Reshaping an antibody Fv against an FMN reductase-like protein

A glutamate on a helix of the target, an NADPH-dependent FMN reductase-like domain-containing protein from Alphaproteobacteria, sat between the heavy and light chains of a designed antibody Fv. All structures and changes in binding described here were computed predictions, and none was checked by measurement.

Target sequence: MTKIGIIIGSNRAVSQSARIGDYVQKRLEESDRDTVCDIFSLRDLDIPLWTEDKWKPDSEMSKDWSKISTRIAECDGFVVVAPEWAGMVPPHLKNFLLMCDKGELAHKSAMLIAISSGMGGAYPIAELRMSGYKNNFLMWLPDHMILRNVGSLFTEEVPTELDISLTERLRYSLAFLTDMADAIKPVRARNQNLKKYKFGM

Starting design: VH: EVQLEESGPELVKPGASVKISCKASGYTYDLYISNWLRQKPGQGLEWIGWVYKEDIRYNEKFKDKATLTADTSSSIVYMHLSSLTSDDNAVYFCTRREVFDGENYWGEGTLLTVSS VL: DILMTQTPLSLPVSLGDQASISCRSSQSLSYDNLNLFFEWYLQKPGQSPTLLIYKASNRASGVPDRFSGSGSGTDFTLKISRVEAEDLGVYYCFQSAETPNTFGAGTKLEVK

Modelled complex:
């Protein structure tokens, strides 16, 4: 049983990120791998902006986070769906990554999916690959997707040829994510020193 | 090398039906979109439709004429043409396009002759 | 339906000349990095069409470097830098960005 967390990086009530997250979940559930998904919708989780109360174990921020933290820690790998807002990763998604300071993501593989209503999407990929792993020790996989003109993708009952092309690339990347998530479990289990350092360099 | 083998030439009477096959062989990935096309004598090429797994799209012009199917256990796709007339005289090509690479492989064509 | 308009329909050349064939679509086919669904074909007499160019600019396996494709959006061009006898035949452009997929009417490349 491999558990994949799907992090939906939009806090909007109606979002293409949520729709793409659902599409990813269905592709994972259709695979011949024994995979279970947990959905982390930043809209639904209502995570407060980080403050130094995060360092206080009995604060309301820490208590509320601990429930979410436990769910994240139970995942073996992740898919991160990141919309591009004003050329940036959404602030709520960056905040989610900042809140993961208890090893919840550590030494686990993740796949990036950037989405854009237009021709963007490259900037969130670059931003998250540059620094989105530093203190949380997440391992970005080399493959990612950028879904441009996302409102037109995966909307028809019979897929377009573009939908077919993108979906088969998605299946390829999700298969690699799932296999890596499963293969690296023993590494975390047998190496107690992986959590020796709280901060990356 | 990918090769597409179409069924041989067909000579049929008006009003009949025919089923044309296309079998792929050679080293390939399993991910192909299979197309059917028509070329009437001295004319250009017309797209009839494609098959990908269980998904099928048709050119509306051919929707009442052609039915596309695939054998999921083999590398064979089929096109059934019904209610044939002399207007259906043509060479019918199958093609397969690799989903990732975009290269398209062509069969040699099936000559269909509808005669009185 | 996307109409693919080729010009010219007939292109007489002397061997060794440069040749240029144009294809215009009635709608934009895609952004530059999504030209996945535009192709050029050559059909020699009595043969099946063979792929020359895919993704608007990529030469298919075995195609000589005298063939080049360019363009995006609605305007695409095939160039042959030095026409050889084996290049004679009918050239078709093709789009698969939308169904029905459509071909141009063809350009016959022939010796003067």
């Amino acid at each position: 049983m491999t558990k994949i967390g799907i992090i939906i990086g939009s806090n909007r009530a109606v979002s293409q990120s949520a729709r793409i997250g659902d599409y990813v979940q269905k592709r994972l559930e259709e695979s011949d791998r024994d995979t279970v998904c947990d959905i982390f919708s930043l809209r639904d989780l209502d995570i407060p902006l980080w403050t130094e109360d995060k360092w206080k174990p009995d604060s309301e921020m820490s208590k509320d986070w601990s429930k979410i933290s436990t769910r994240i820690a139970e995942c073996d790998g992740f898919v991160v769906v990141a919309p591009e807002w004003a050329g940036m990763v959404p602030p709520h998604l960056k905040n989610f990554l900042l809140m993961c300071d208890k090893g919840e993501l550590a030494h686990k593989s993740a796949m990036l999916i950037a989405i854009s209503s237009g021709m963007g999407g490259a900037y969130p990929i670059a931003e998250l690959r540059m620094s989105g792993y530093k203190n949380n020790f997440l391992m970005w996989l080399p493959d990612h997707m950028i879904l441009r003109n996302v409102g037109s993708l995966f909307t028809e009952e019979v897929p377009t040829e573009l939908d077919i092309s993108l979906t088969e690339r998605l299946r390829y990347s999700l298969a690699f994510l799932t296999d890596m998530a499963d293969a690296i479990k023993p590494v975390r289990a047998r190496n107690q020193n992986l959590k020796k350092y709280k901060f990356g360099m | 090398e990918v090769q597409l083998e179409e069924s041989g030439p067909e000579l049929v009477k008006p009003g009949a039906s025919v089923k044309i096959s296309c079998k792929a062989s050679g080293y390939t990935y399993d991910l192909y979109i299979s197309n059917w096309l028509r070329q009437k004598p001295g004319q250009g090429l017309e797209w009839i439709g494609w098959v990908y797994k269980e998904d099928i799209r048709y050119n509306e012009k051919f929707k009442d004429k052609a039915t596309l199917t695939a054998d999921t256990s083999s590398s064979i796709v089929y096109m059934h043409l019904s209610s044939l007339t002399s207007d259906d005289n043509a060479v019918y090509f199958c093609t397969r396009r690799e989903v990732f690479d975009g290269e398209n492989y062509w069969g040699e064509g099936t000559l269909l002759t509808v005669s009185s | 339906d996307i109409l693919m308009t080729q010009t010219p329909l007939s292109l007489p050349v002397s061997l060794g000349d440069q040749a240029s064939i144009s294809c215009r679509s009635s709608q934009s086919l895609s952004y530059d990095n999504l030209n996945l669904f535009f192709e050029w074909y050559l059909q020699k007499p009595g043969q099946s069409p063979t792929l020359l160019i895919y993704k608007a600019s990529n030469r298919a396996s075995g195609v000589p470097d005298r063939f080049s494709g360019s363009g995006s959006g609605t305007d695409f061009t095939l160039k042959i830098s030095r026409v050889e006898a084996e290049d004679l035949g009918v050239y078709y452009c093709f789009q698969s960005a939308e169904t029905p997929n459509t071909f141009g009417a063809g350009t016959k490349l022939e010796v003067k």

Numbering runs sequentially along each chain; antibody residues are marked heavy or light, and unmarked residues belong to the target. The glutamate, E161, formed a salt bridge with heavy R97 and hydrogen bonds with heavy W50, light S96 and light N101. Farther along the helix, I164 and E168 met the heavy-chain loops, while CDR-H2 also reached the target loop from E156 to P159. Each variant was built on and compared with the best design so far, called the reference.

Light Y31F, in CDR-L1, was predicted to bind far worse than the starting design. The replacement removed only a hydroxyl, yet the variant could not be placed reliably on the target. The tyrosine had no stable target contact in the starting model, so those contacts did not explain the loss.

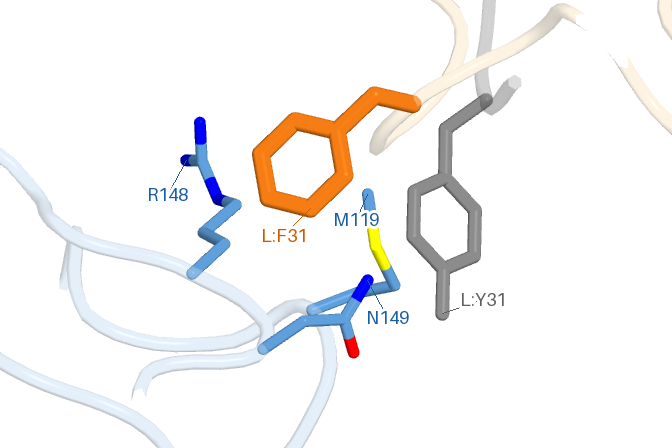
Light Y31F is overlaid on the earlier pose, with the old side chain gray, the new one orange and target M119, R148 and N149 blue. In every panel, a dashed line is a polar contact in that particular model; a bond that most other predictions lack is treated as absent in the text.

Heavy Y52W, in CDR-H2, scored far below the reference. The tyrosine had rested against I164 and E168 and hydrogen-bonded to E168, whereas tryptophan gave no dependable binding geometry. Its larger ring, lacking the hydroxyl, probably could not reproduce that combination of packing and polar contact.

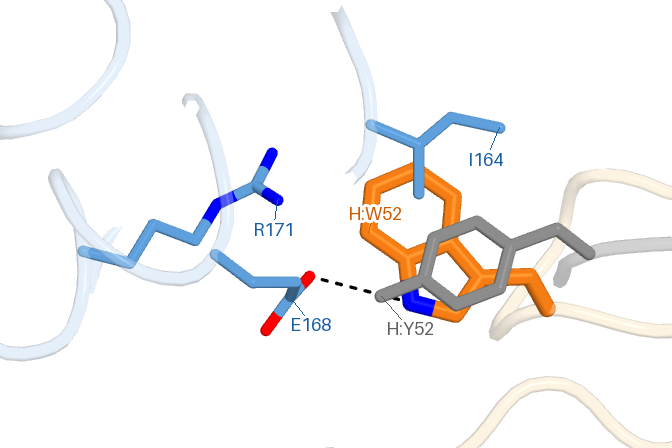
Heavy Y52W is shown with target I164, E168 and R171.

Light A97M, in CDR-L3, was predicted to bind far more tightly and was carried forward. Neither alanine nor methionine touched the target consistently, so direct contact did not account for the gain. The longer side chain may have influenced how the loops sat: in this new reference, light Y31 and light N35 both engaged the target.

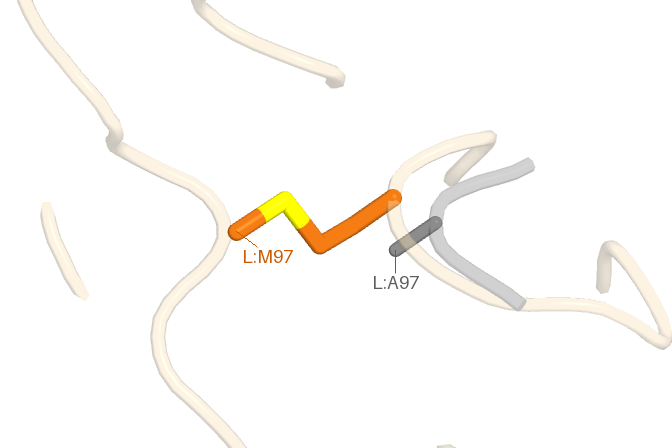
Light A97M is shown with no target residue near enough to draw.

Heavy Y52P together with light F37V was predicted to be severely damaging. Heavy Y52 had contacted I164 and hydrogen-bonded to E168, while light F37, in CDR-L1, lay against L162. With both aromatic rings gone, the complex could not be modelled with confidence. Lost packing was a plausible cause, though the two effects could not be separated.

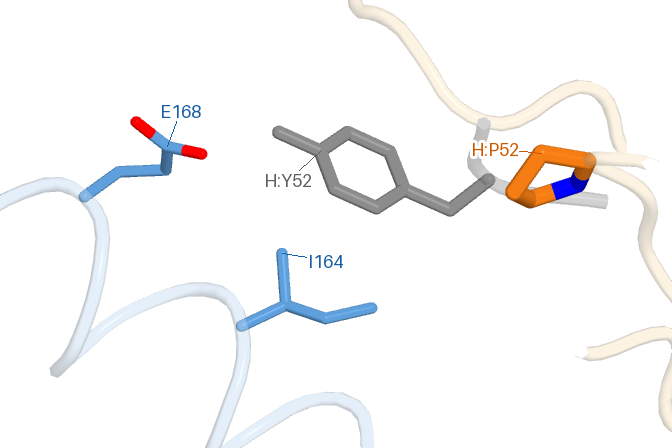
Heavy Y52P is overlaid on the earlier pose beside target I164 and E168.

The CDR-H2 pair heavy I56S and heavy R57K scored far below the reference. The isoleucine had only grazed V158, but the arginine had formed a salt bridge with E156, hydrogen-bonded to the backbone of V158 and P159, and leaned on V158 and T160. The variant's placement was uncertain. Lysine keeps the charge but lacks arginine's broad array of hydrogen-bond donors, which may have mattered, as may the loss of isoleucine's bulk.

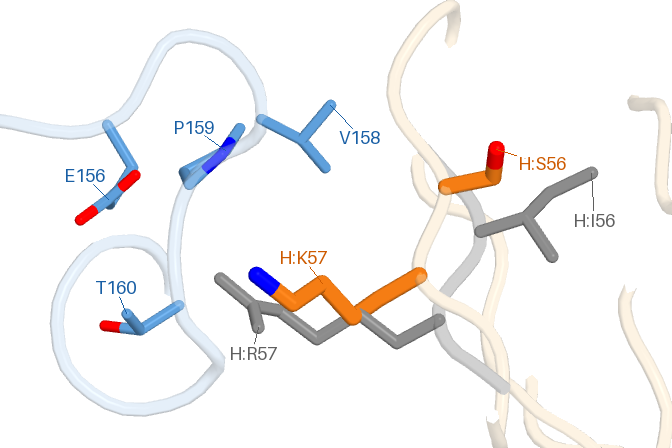
Heavy I56S and heavy R57K are shown with target E156, V158, P159 and T160.

A variant combining heavy V99T, in CDR-H3, with light F37L was predicted to bind more weakly. Threonine kept valine's contacts with I164 and E168, while leucine touched E161 instead of L162. A hydroxyl beside the nonpolar I164 or poorer coverage of L162 could each have contributed.

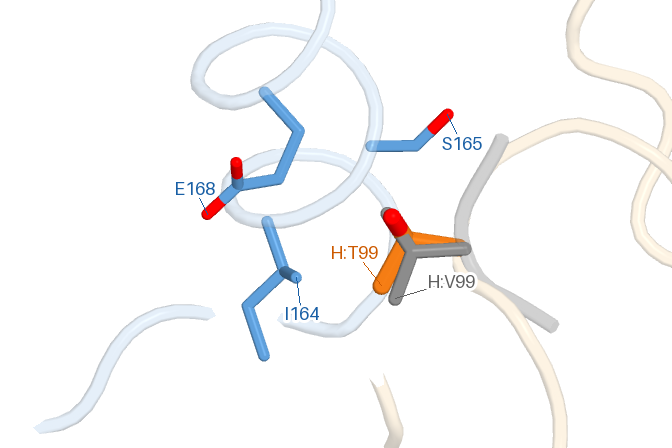
Heavy V99T is shown with target I164, S165 and E168.

Heavy I33T, in CDR-H1, with light S96R, in CDR-L3, was predicted to bind much worse. The arginine gained a salt bridge to E161, which the serine had only brushed in this reference, but heavy R97 lost its own bridge to that glutamate. Threonine also gave up isoleucine's packing against E161 and I164. The added charge thus appeared to displace an existing partner while nonpolar contact was lost nearby.

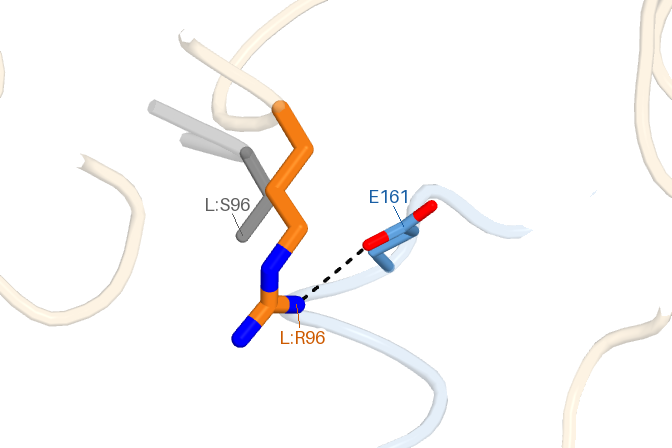
Light S96R is shown with target E161.

Light S96N alone was predicted to be highly damaging. The serine's marginal contact with E161 gave way to a complex with no trustworthy arrangement. Asparagine and arginine are both larger than serine, so limited room beside E161 would fit both variants.

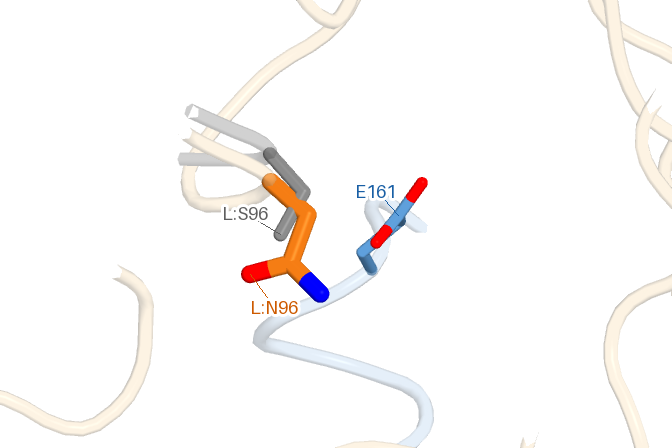
Light S96N is overlaid on the earlier pose beside target E161.

Light Y31H combined with light F37W scored far below the reference. Light Y31 had by now been hydrogen-bonding to the backbone of R148 and nestling against R148, L162 and L166, with light F37 also covering L162. No convincing pose emerged for the variant. Both new residues were aromatic, suggesting that ring size or polarity mattered at one or both positions.

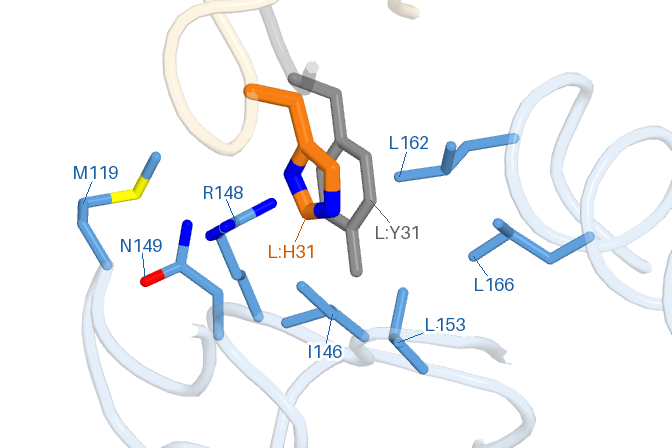
Light Y31H is overlaid on the earlier pose among target M119, I146, R148, N149, L153, L162 and L166.

With heavy D55L, in CDR-H2, the antibody was predicted to bind far more weakly. Leucine lay against P159 just as aspartate had, although heavy R57 lost its contact with T160. The more hydrophobic side chain gained no new partner, and these small contact changes did not readily explain so large a drop.

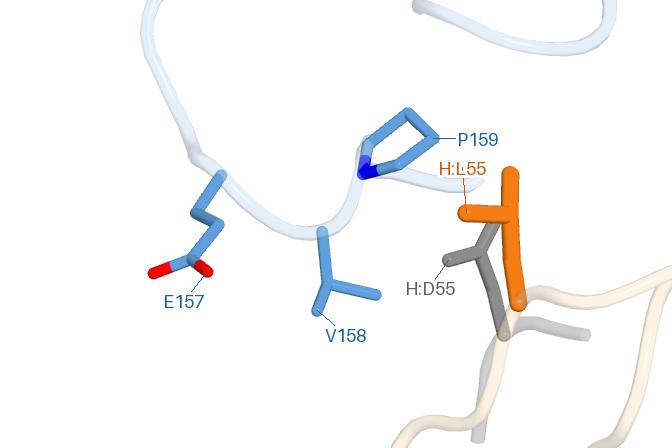
Heavy D55L is shown with target E157, V158 and P159.

Light N35G, in CDR-L1, was predicted to be tolerated, scoring about level with the reference, which stayed unchanged. Asparagine had hydrogen-bonded to S165, and glycine made no lasting contact. That bond probably contributed little overall, as often happens when water can satisfy the same polar groups.

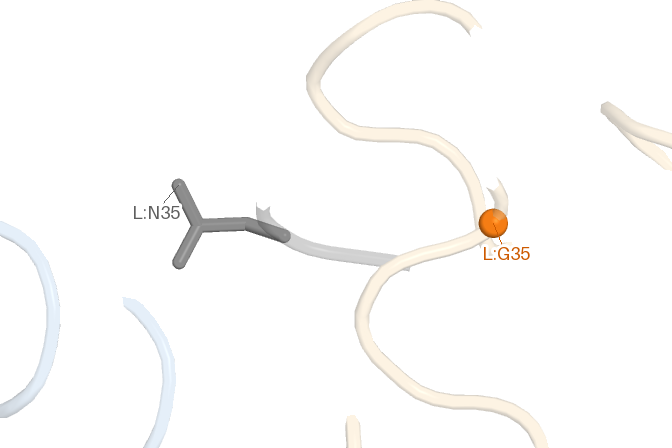
Light N35G is shown with the old binder overlaid on the new pose and no target residue near enough to draw.

Heavy I33F was predicted to bind far worse. Isoleucine had fitted against E161 and I164, whereas phenylalanine left the antibody without a well-defined position on the target. A rigid ring may have been too bulky here. Together with the contact lost earlier by threonine, this suggested a need for a closely matched size and shape.

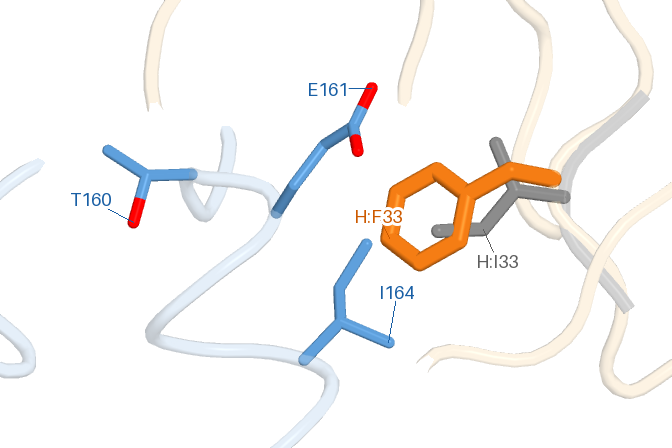
Heavy I33F is overlaid on the earlier pose beside target T160, E161 and I164.

Heavy D55P scored far below the reference. Proline preserved aspartate's contact with P159, so the contacts offered no explanation. Like leucine, it removed a polar group without reaching any more of the target, and it may also have constrained the CDR-H2 backbone.

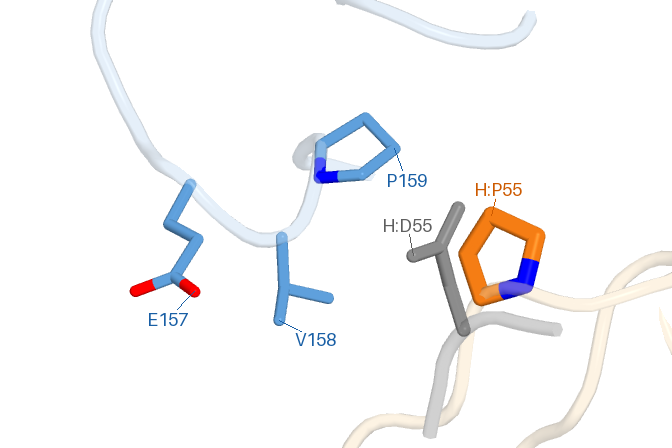
Heavy D55P is shown with target E157, V158 and P159.

Heavy W50Q, in CDR-H2, was predicted to be strongly damaging. Glutamine retained a hydrogen bond to E161 but lost tryptophan's packing against E161 and I164. The broad indole surface therefore seemed to supply something that a hydrogen-bond donor alone could not.

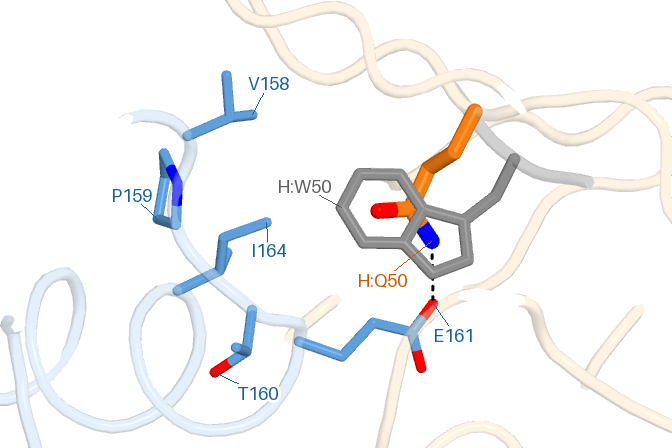
Heavy W50Q is shown with target V158, P159, T160, E161 and I164.

Heavy D55Y with light T99A, in CDR-L3, was predicted to be advantageous, and both replacements entered the reference. Tyrosine covered V158 as well as P159, while light position 99 had no persistent target contact before or after. A ring spanning more of this nonpolar stretch could explain the contrast with leucine and proline, but neither replacement was tested alone. Heavy R57 again lost its contact with T160, so that loss was unlikely to be the whole reason for leucine's result.

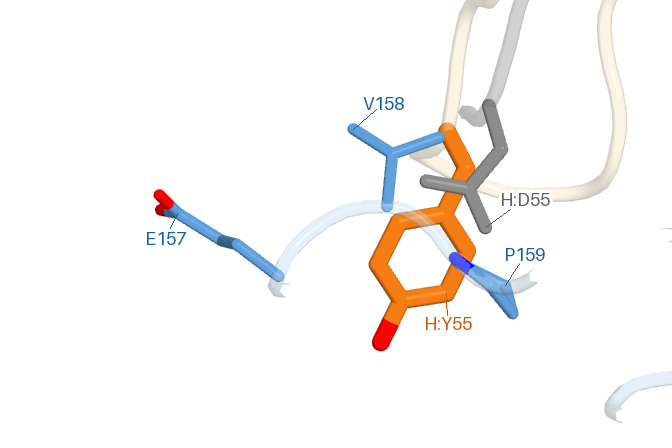
Heavy D55Y is shown with target E157, V158 and P159.

Light L36I, in CDR-L1, scored above the updated reference and was kept. Neither isomer made steady contact with the target, leaving the gain unexplained by contacts. Branching nearer the backbone might have steadied the loop that presents light Y31, light N35 and light F37.

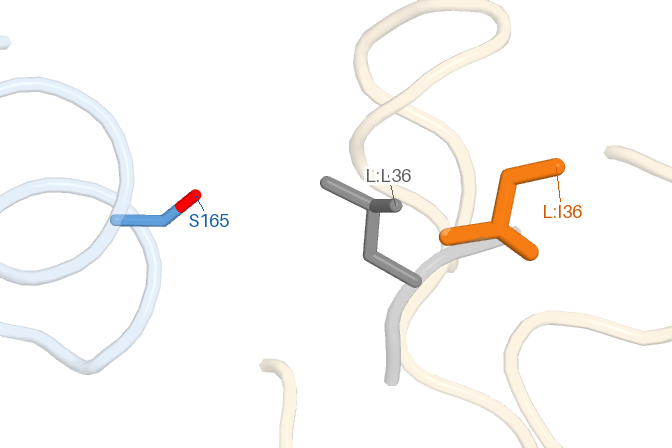
Light L36I is shown with target S165.

Heavy Y52T paired with light Y31I was predicted to bind much more weakly. Threonine scarcely reached I164 and lost tyrosine's packing and hydrogen bond with E168. Isoleucine kept L162 but gave up the backbone hydrogen bond to R148 and the packing against R148, L153 and L166. Elsewhere, heavy K53 lost its salt bridge to E168 and its proximity to the like-charged R171, and heavy R57 lost its bond to the P159 backbone. The smaller side chains apparently loosened both flanks of the interface, though their shares were unknown.

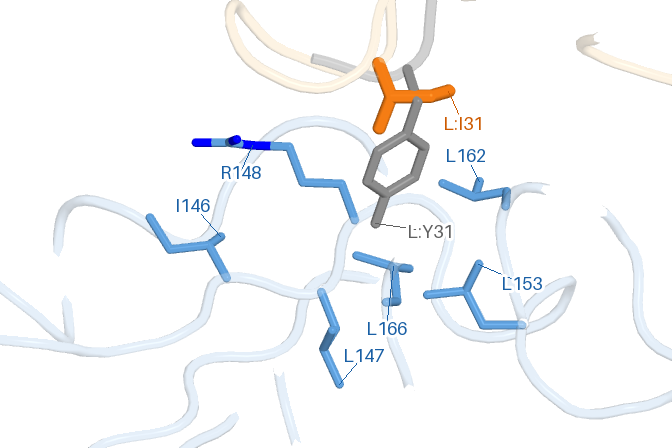
Light Y31I is shown with target I146, L147, R148, L153, L162 and L166.

The best design overall carried heavy D55Y, light L36I, light A97M and light T99A. It was predicted to bind far better than the starting design, with a confidently modelled interface.

Final design: VH: EVQLEESGPELVKPGASVKISCKASGYTYDLYISNWLRQKPGQGLEWIGWVYKEYIRYNEKFKDKATLTADTSSSIVYMHLSSLTSDDNAVYFCTRREVFDGENYWGEGTLLTVSS VL: DILMTQTPLSLPVSLGDQASISCRSSQSLSYDNLNIFFEWYLQKPGQSPTLLIYKASNRASGVPDRFSGSGSGTDFTLKISRVEAEDLGVYYCFQSMEAPNTFGAGTKLEVK

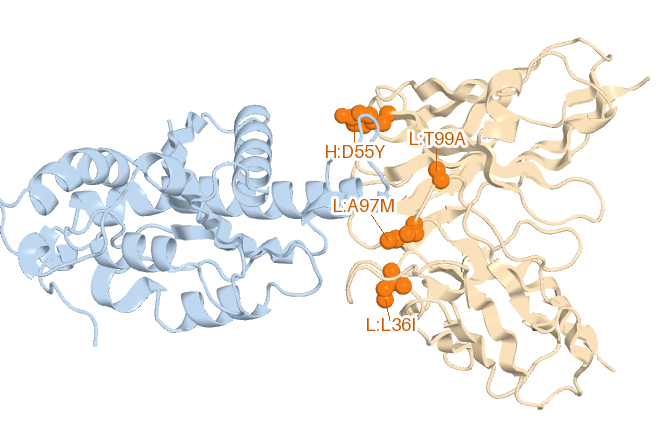
The whole final complex is shown with the target pale blue, the binder pale orange and the side chains that differ from the start as orange spheres.

The predictions favored a binder that surrounded E161 with a positive charge at heavy R97, hydrogen-bond donors at heavy W50 and light N101, and a small neighbor at light S96. The adjoining helix surface was best served by closely fitted nonpolar groups: the indole of heavy W50, heavy I33 and heavy V99 against I164, and light F37 against L162. On the flanks, they favored tyrosines that both packed and hydrogen-bonded, heavy Y52 at E168 and light Y31 at R148 and the nearby leucines. The target loop suited arginine at heavy 57 and probably tyrosine at heavy 55, although the evidence for these, as for heavy V99 and light F37, came from paired replacements.

The predictions disfavored shrinking or reshaping the contacting aromatics, crowding E161 with larger side chains, and placing leucine or proline at heavy 55, while the hydrogen bond to S165 appeared dispensable. They also favored methionine at light 97 and isoleucine at light 36, loop positions beside the contact residues that improved predicted binding without steadily touching the target themselves.